The target is a ketosteroid isomerase homolog from Alphaproteobacteria, and the binder is a 115-residue nanobody. Every structure and binding outcome here is a computed prediction, with no affinity measurement behind it. Residues are numbered sequentially along each chain, not by an antibody scheme.

Target: MSDIAELEAAENARCNALMNNDVDGLAAMLADDLAHVHLNGNVDGKDAYLAGVRDRFRFLSVRRDNLQIRVIGDTAVMIGDLIQQTRTLETNTDFDIKAVTTQVWARQNGKWTLNTCHNALPA

Starting nanobody: QVQLVESGGGLVQAGGSLRLSCAASGFTNNVFEMAWYRQAPGKEREWVAAILFYPDLTKYADSVKGRFTISRDNAKNTVYLQMNSLKPEDTAVYYCYVLSKYSYWGQGTQVTVSA

This is the structural model for those sequences.
Amino acid sequence: MSDIAELEAAENARCNALMNNDVDGLAAMLADDLAHVHLNGNVDGKDAYLAGVRDRFRFLSVRRDNLQIRVIGDTAVMIGDLIQQTRTLETNTDFDIKAVTTQVWARQNGKWTLNTCHNALPA
Amino acid sequence: QVQLVESGGGLVQAGGSLRLSCAASGFTNNVFEMAWYRQAPGKEREWVAAILFYPDLTKYADSVKGRFTISRDNAKNTVYLQMNSLKPEDTAVYYCYVLSKYSYWGQGTQVTVSA
């Protein structure tokens, strides 16, 4: 399987873990030093991000479109559209997100893990 | 240190109006969502209205739709609740809720609507 195909499968698995609220499966895909940059500019590390997925949000649909992937040794940069429907659990409010999302993946011992996820508003 | 300061409560006759404010300060992270809840004596706290800061979206409980309006001042992390056509059943302590990195609650402001 090519590096590109592996990275596409990894991102698809990540989206499915979000939609299924599979927090343990998601955690296994994330680097211990993850940085997740939310659209509002807040930055979560791995534990805070996972706590949000567990306790604050549900992901009703998550789709990536137009992914461009560049592999640079054991690092990959993935950029493309994020289209997602999310629910805040405290207020039970559904909302749609459209973003351009850049991800940095790192491979060690044959496994790709997500190191950085940066969401930006589309132009 | 995070502070939430509610204001604007008071005593008003049925049919009247009040405007509540919640000023949020001391946050090192951007606010994601603000909301108003209320609690009448002997009842559970209930959600009243919410505003998301992105996307800019408002939502209301059915009991207040058309009478209450939530809004915010984009520059100041301040949310308002304009309460019109007030009824005695709106009598409660009104609490501000803020979601940033964590959830925060204010101390509450009393609204009393007399017949």

The nanobody sits mainly against the target's strands and loops. In CDR1, Asn30 hydrogen-bonds to target Asn40 and Asn42, Phe32 meets target Phe57, and Glu33 hydrogen-bonds to target Thr91. In CDR2, Leu52 and Pro55 rest on target Phe95, while Tyr54 covers target Leu39 and Leu121. CDR3 places Leu99 against target Arg56 and Phe57. Framework residues Tyr37 and Trp47 meet the target loop carrying Glu90 and Thr91.

All swaps are in the nanobody, each made on the running best and compared with it.

## Round 1

E33V is a poorer predicted binder than the start and is dropped. Glu33 in CDR1 hydrogen-bonds to target Thr91, which valine's short, nonpolar side chain cannot do. The variant has no reliable pose, plausibly for want of that bond.

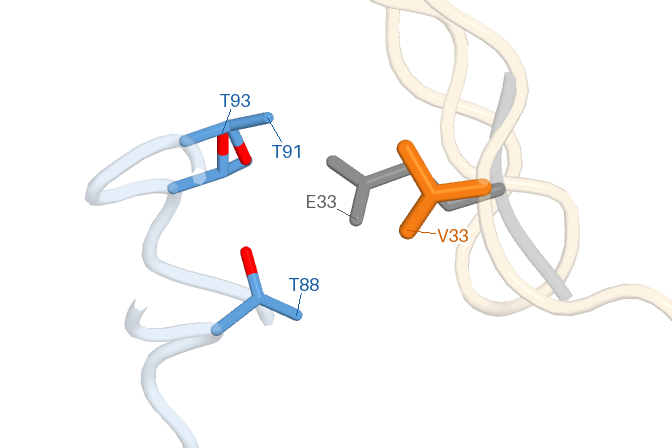
E33V overlaid on the earlier pose near target Thr88, Thr91 and Thr93, with the old side chain gray, the new one orange and target residues blue. These views use one predicted model apiece and draw its polar contacts as dashes; the text counts only contacts that most of the models share.

## Round 2

P55Y/L57I/Y97I underperforms in silico and is set aside. Pro55 lies on target Phe95, Leu57 grazes target Thr93 and Asp94, and Tyr97 meets target Glu90. The swaps add a ring in CDR2 and remove one in CDR3, but with no dependable pose the cause stays open.

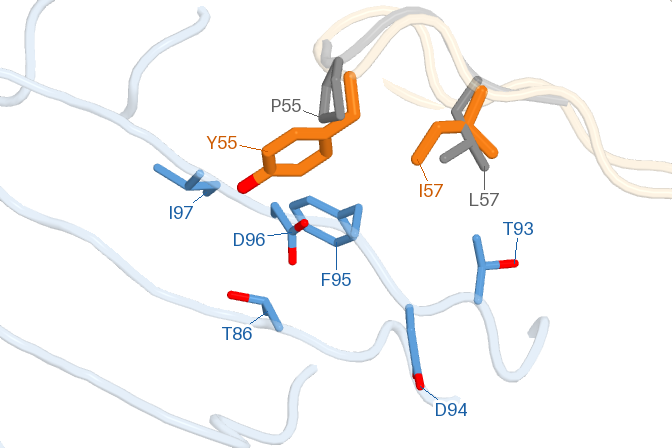
P55Y and L57I overlaid on the earlier pose near target Thr93, Asp94 and Phe95.

## Round 3

With N30Q/L52F/P55M, computed binding goes down, so the start remains the running best. No convincing pose emerges. Glutamine may be too long to reproduce Asn30's bond to the backbone of target Asn40, or the larger residues at 52 and 55 may crowd target Phe95.

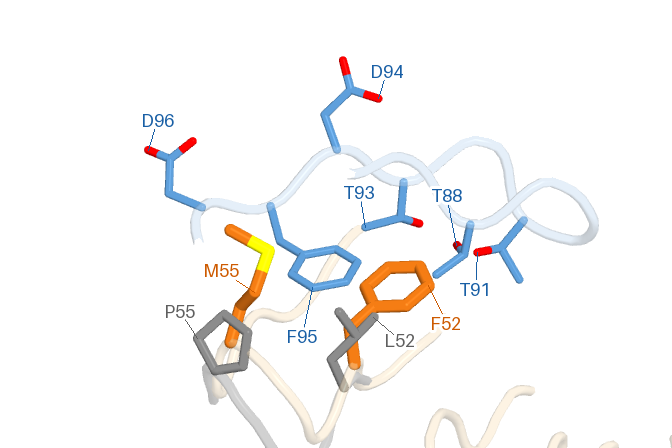
L52F and P55M overlaid on the earlier pose near target Thr93 and Phe95.

## Round 4

Y54F/S103D scores above the start and becomes the running best. Phe54 keeps tyrosine's contacts with target Leu39 and Leu121, nonpolar partners that have little use for a hydroxyl. In CDR3, Ser103 makes no steady contact, whereas Asp103 just reaches the positively charged target Arg56. Either swap could account for the gain.

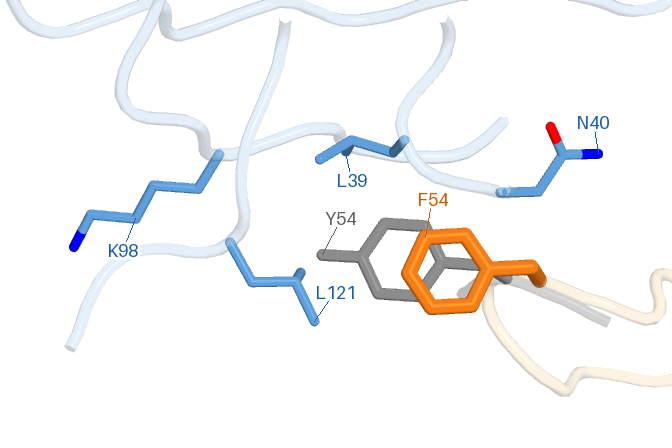
Y54F beside target Leu39, Asn40 and Leu121.

## Round 5

L99W is a far poorer predicted binder and is not kept. Leu99 fits against target Arg56 and Phe57, but the tryptophan variant cannot be placed with confidence. The bulky indole may not fit among its current neighbors.

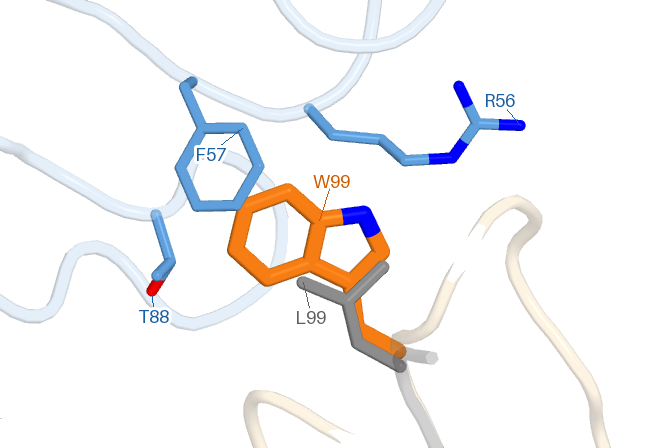
L99W overlaid on the earlier pose near target Arg56, Phe57 and Thr88.

## Round 6

L57D sends computed binding sharply down and is discarded. Leu57 in CDR2 only brushes target Asp94, so the loss of a reliable pose is more than that contact explains. In this setting, the new negative charge may lie too near the target's aspartate.

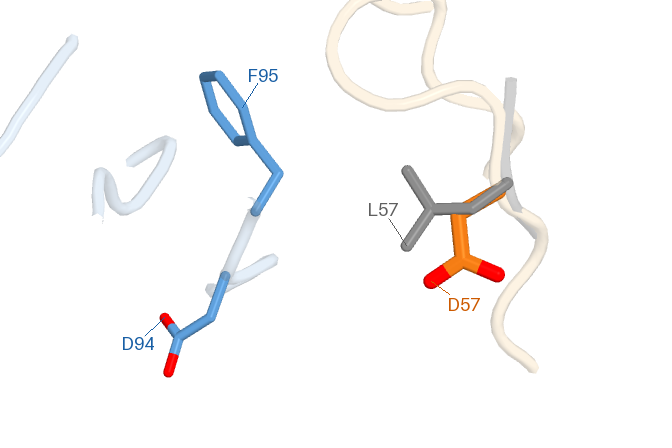
L57D overlaid on the earlier pose near target Asp94 and Phe95.

## Round 7

V31P/F32W/L99W outperforms the running best in silico and replaces it. Pro31, like valine, only skims target Asn40. Position 32 keeps target Phe57 but trades target Thr88 and Phe95 for His38 and Asn40. Trp99 takes over leucine's contacts with target Arg56 and Phe57, and Asp103 now forms a salt bridge to that arginine. Nanobody Tyr97 and Trp105 lose contacts with the target's Glu90–Thr91 loop.

L99W alone lowered predicted binding, so the CDR1 swaps appear to accommodate it, perhaps by shifting ring 32 aside.

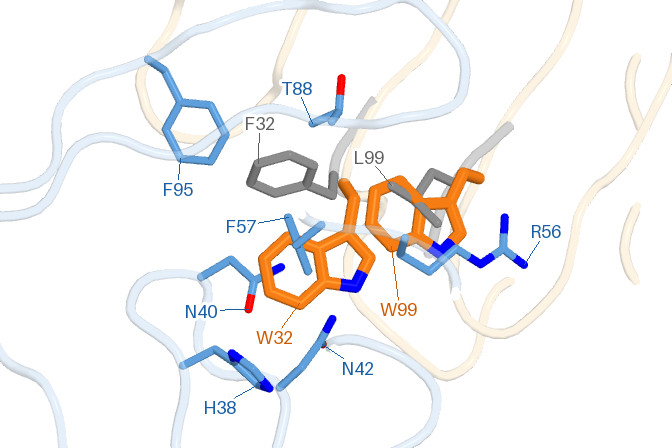
F32W and L99W among target His38, Asn40, Arg56 and Phe57.

## Round 8

W32F/P55L/L57D is a better predicted binder and is carried forward. Phe32 keeps the contacts with target His38, Asn40 and Phe57, so these do not require tryptophan. Leu55 leaves proline's place on target Phe95 to graze target Asp96 and Ile97, and Asp57 touches target Phe95 more lightly than leucine does.

New hydrogen bonds run from the backbones of Asn30 and Pro31 to target Asn40, and from Lys59 to the backbone of target Asp94. These may explain the gain, though no single swap can claim it. Asp57, costly in round 6, is tolerated in these changed surroundings.

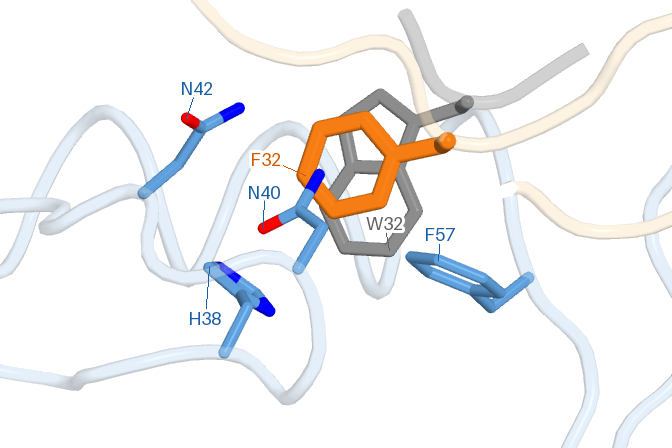
W32F beside target His38, Asn40, Asn42 and Phe57.

## Round 9

N29R/L52F/F54L scores far below the running best and is dropped, with no trustworthy pose. Asn29 rests on target Asn42, Leu52 on target Phe95, and Phe54 on target Leu39 and Asn40. Added bulk at the first two sites or the missing ring at the third could each spoil the fit.

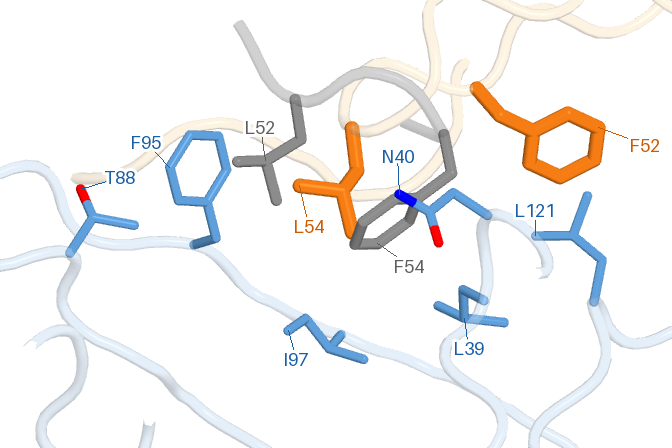
F54L and L52F near target Leu39, Asn40 and Phe95.

## Round 10

F32T/F54I/W99D underperforms badly in silico and is rejected. It removes aromatic rings that together cover target His38, Leu39, Asn40, Arg56 and Phe57. The smaller replacements probably leave that surface poorly filled, and no firm pose is found.

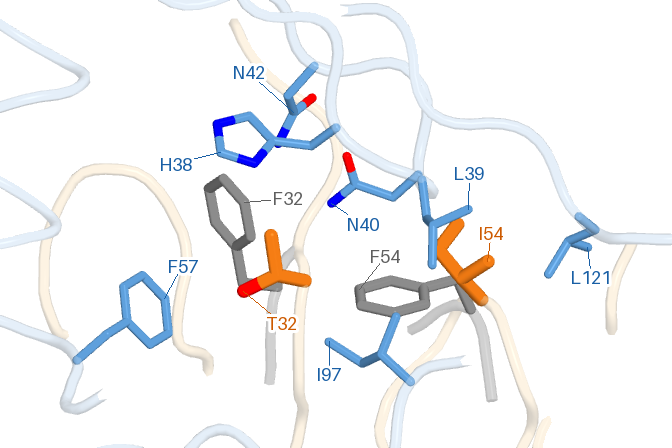
F54I and F32T near target His38, Leu39, Asn40 and Phe57.

## Round 11

Y102G leaves computed binding about level, and the running best keeps Tyr102. Tyrosine and glycine both make only glancing contact with target Arg56, suggesting that this CDR3 ring contributes little.

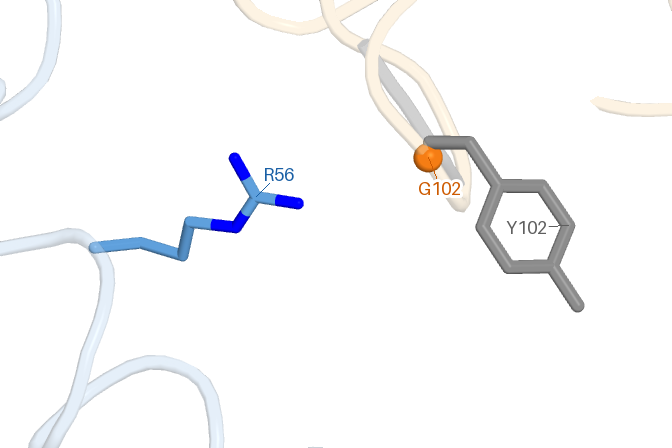
Y102G beside target Arg56.

## Round 12

F32Y/L55I/Y102G is a much poorer predicted binder and goes no further. Its pose is uncertain. Y102G was neutral alone, which points toward the other swaps. A hydroxyl on ring 32 may fit badly among target His38, Asn40 and Phe57, or branched Ile55 may disturb CDR2 near target Asp96 and Ile97.

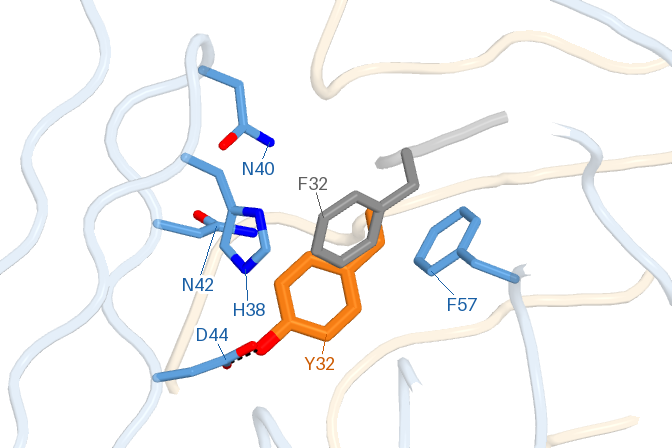
F32Y near target His38, Asn40 and Phe57.

## Round 13

Computed binding goes down steeply with L52E/L55F/Y102D, which is also discarded. Glu52 replaces the nonpolar contact on target Phe95 with a charge, a likely cost. However, the lightly engaged positions 55 and 102 change too, and no reliable pose is available to separate the effects.

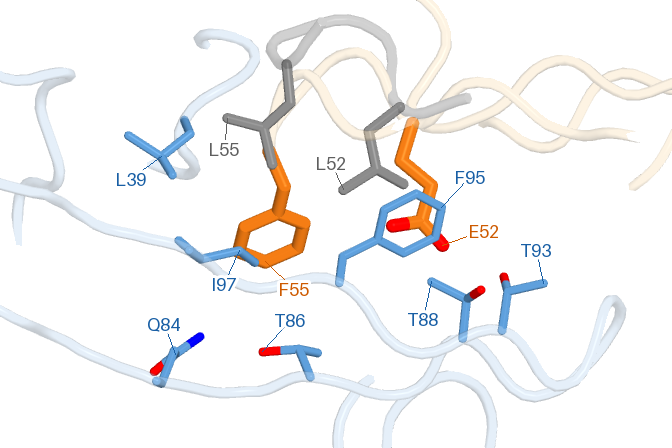
L55F and L52E overlaid on the earlier pose near target Phe95 and Ile97.

## Round 14

D57N scores below the running best, so Asp57 stays. Aspartate only skims target Phe95 and Asp96, while asparagine settles on Phe95 and hydrogen-bonds to the Asp96 backbone. Elsewhere, nanobody Tyr97 gains contact with target Thr91, Ala50 loses it, and Asn29 leaves target Asn42. The contacts do not clearly explain the decline, and a fuller local fit is no guarantee of improvement.

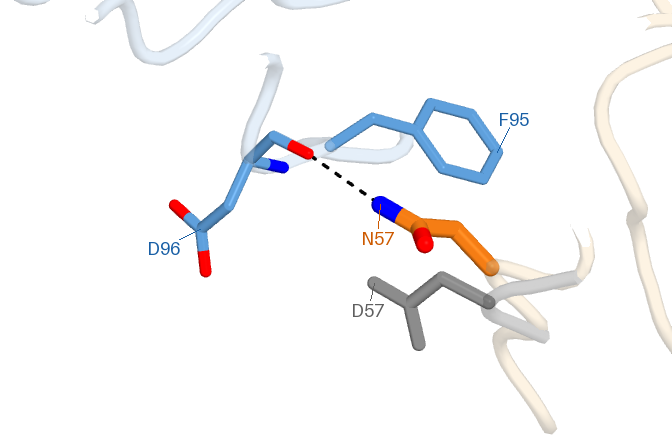
D57N beside target Phe95 and Asp96.

## Round 15

N30G underperforms by a wide margin in silico and is not adopted. Asn30 bonds to target Asn40 and Asn42 through its backbone and to the Asn40 backbone through its side chain. Glycine removes that side chain and probably loosens CDR1, which could explain why no stable placement is predicted.

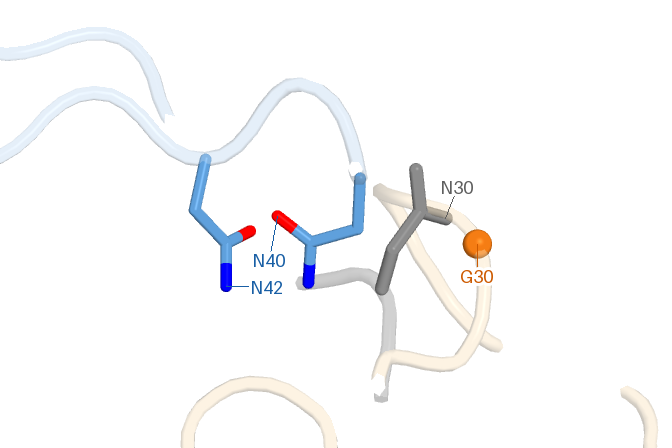
N30G beside target Asn40 and Asn42.

## Round 16

E33A/K59E scores far below the running best and is dropped, again without a credible pose. Glu33 hydrogen-bonds to target Thr88, Thr91 and Thr93, which alanine cannot do. Lys59 lies along target Thr93 and Phe95 and bonds to the Asp94 backbone, where glutamate would bring a like charge near the aspartate. Both may hurt, and round 1 independently supports a role for Glu33.

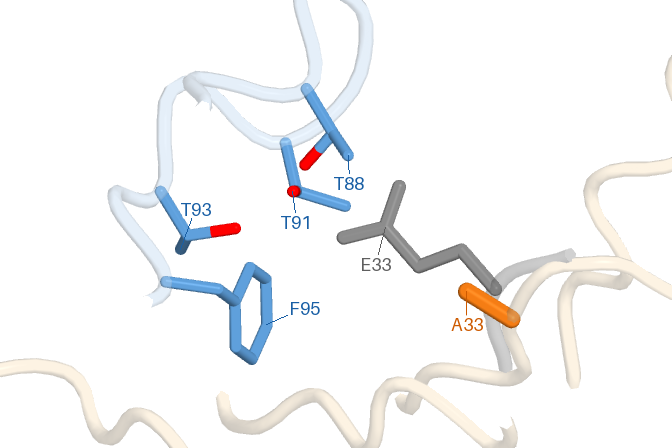
E33A overlaid on the earlier pose near target Thr88, Thr91 and Thr93.

## Round 17

With F53T, computed binding goes up, and the variant becomes the running best. In CDR2, Phe53 presses on target Asn40, whereas threonine hardly reaches it. Nanobody Asn29, Asn30 and Phe32 also lose some packing, so the contacts offer no direct explanation. A small polar residue may simply suit the surroundings of Asn40 better.

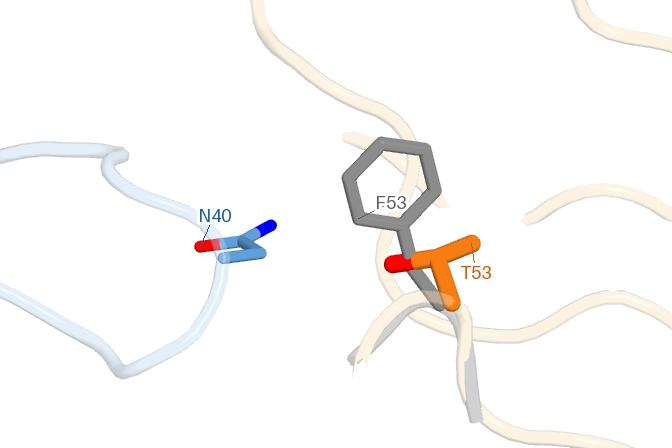
F53T beside target Asn40.

## The final design

The round 17 design is the overall best, carrying V31P/F53T/Y54F/P55L/L57D/L99W/S103D. It is a far better predicted binder than the start, and its interface is modelled with confidence.

Final nanobody: QVQLVESGGGLVQAGGSLRLSCAASGFTNNPFEMAWYRQAPGKEREWVAAILTFLDDTKYADSVKGRFTISRDNAKNTVYLQMNSLKPEDTAVYYCYVWSKYDYWGQGTQVTVSA

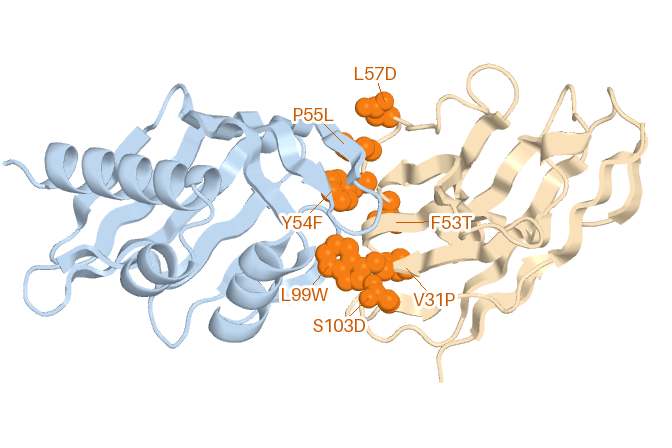
The whole final complex, with the target pale blue, the nanobody pale orange and side chains that differ from the start as orange spheres.

## What this target wants

The predictions favor polar anchors at two sites. Nanobody Asn30, with the Pro31 backbone, holds the target's Asn40–Asn42 stretch. Glu33 bonds to target Thr88 and Thr91, supported by framework Tyr37 and Trp47 along the same loop.

Around these anchors, the favored designs keep aromatic rings: Phe32 on target Asn40 and Phe57, Phe54 on target Leu39 and Leu121, and Trp99 on target Arg56 and Phe57. Asp103 pairs with that arginine. Target Phe95 is covered by Leu52, Leu55 and the long chain of Lys59, which also bonds to the target backbone. Threonine is preferred to phenylalanine at 53, and position 102 can do without its ring.

The predictions argue against stripping the polar side chains from 30 or 33. Less certainly, since these swaps come only in groups, they disfavor losing the rings at 32 and 54, bulk or charge at 52, and an acid at 59. Trp99 and Asp57 call for care, because each lowers computed binding when introduced alone and joins a better design only alongside other swaps.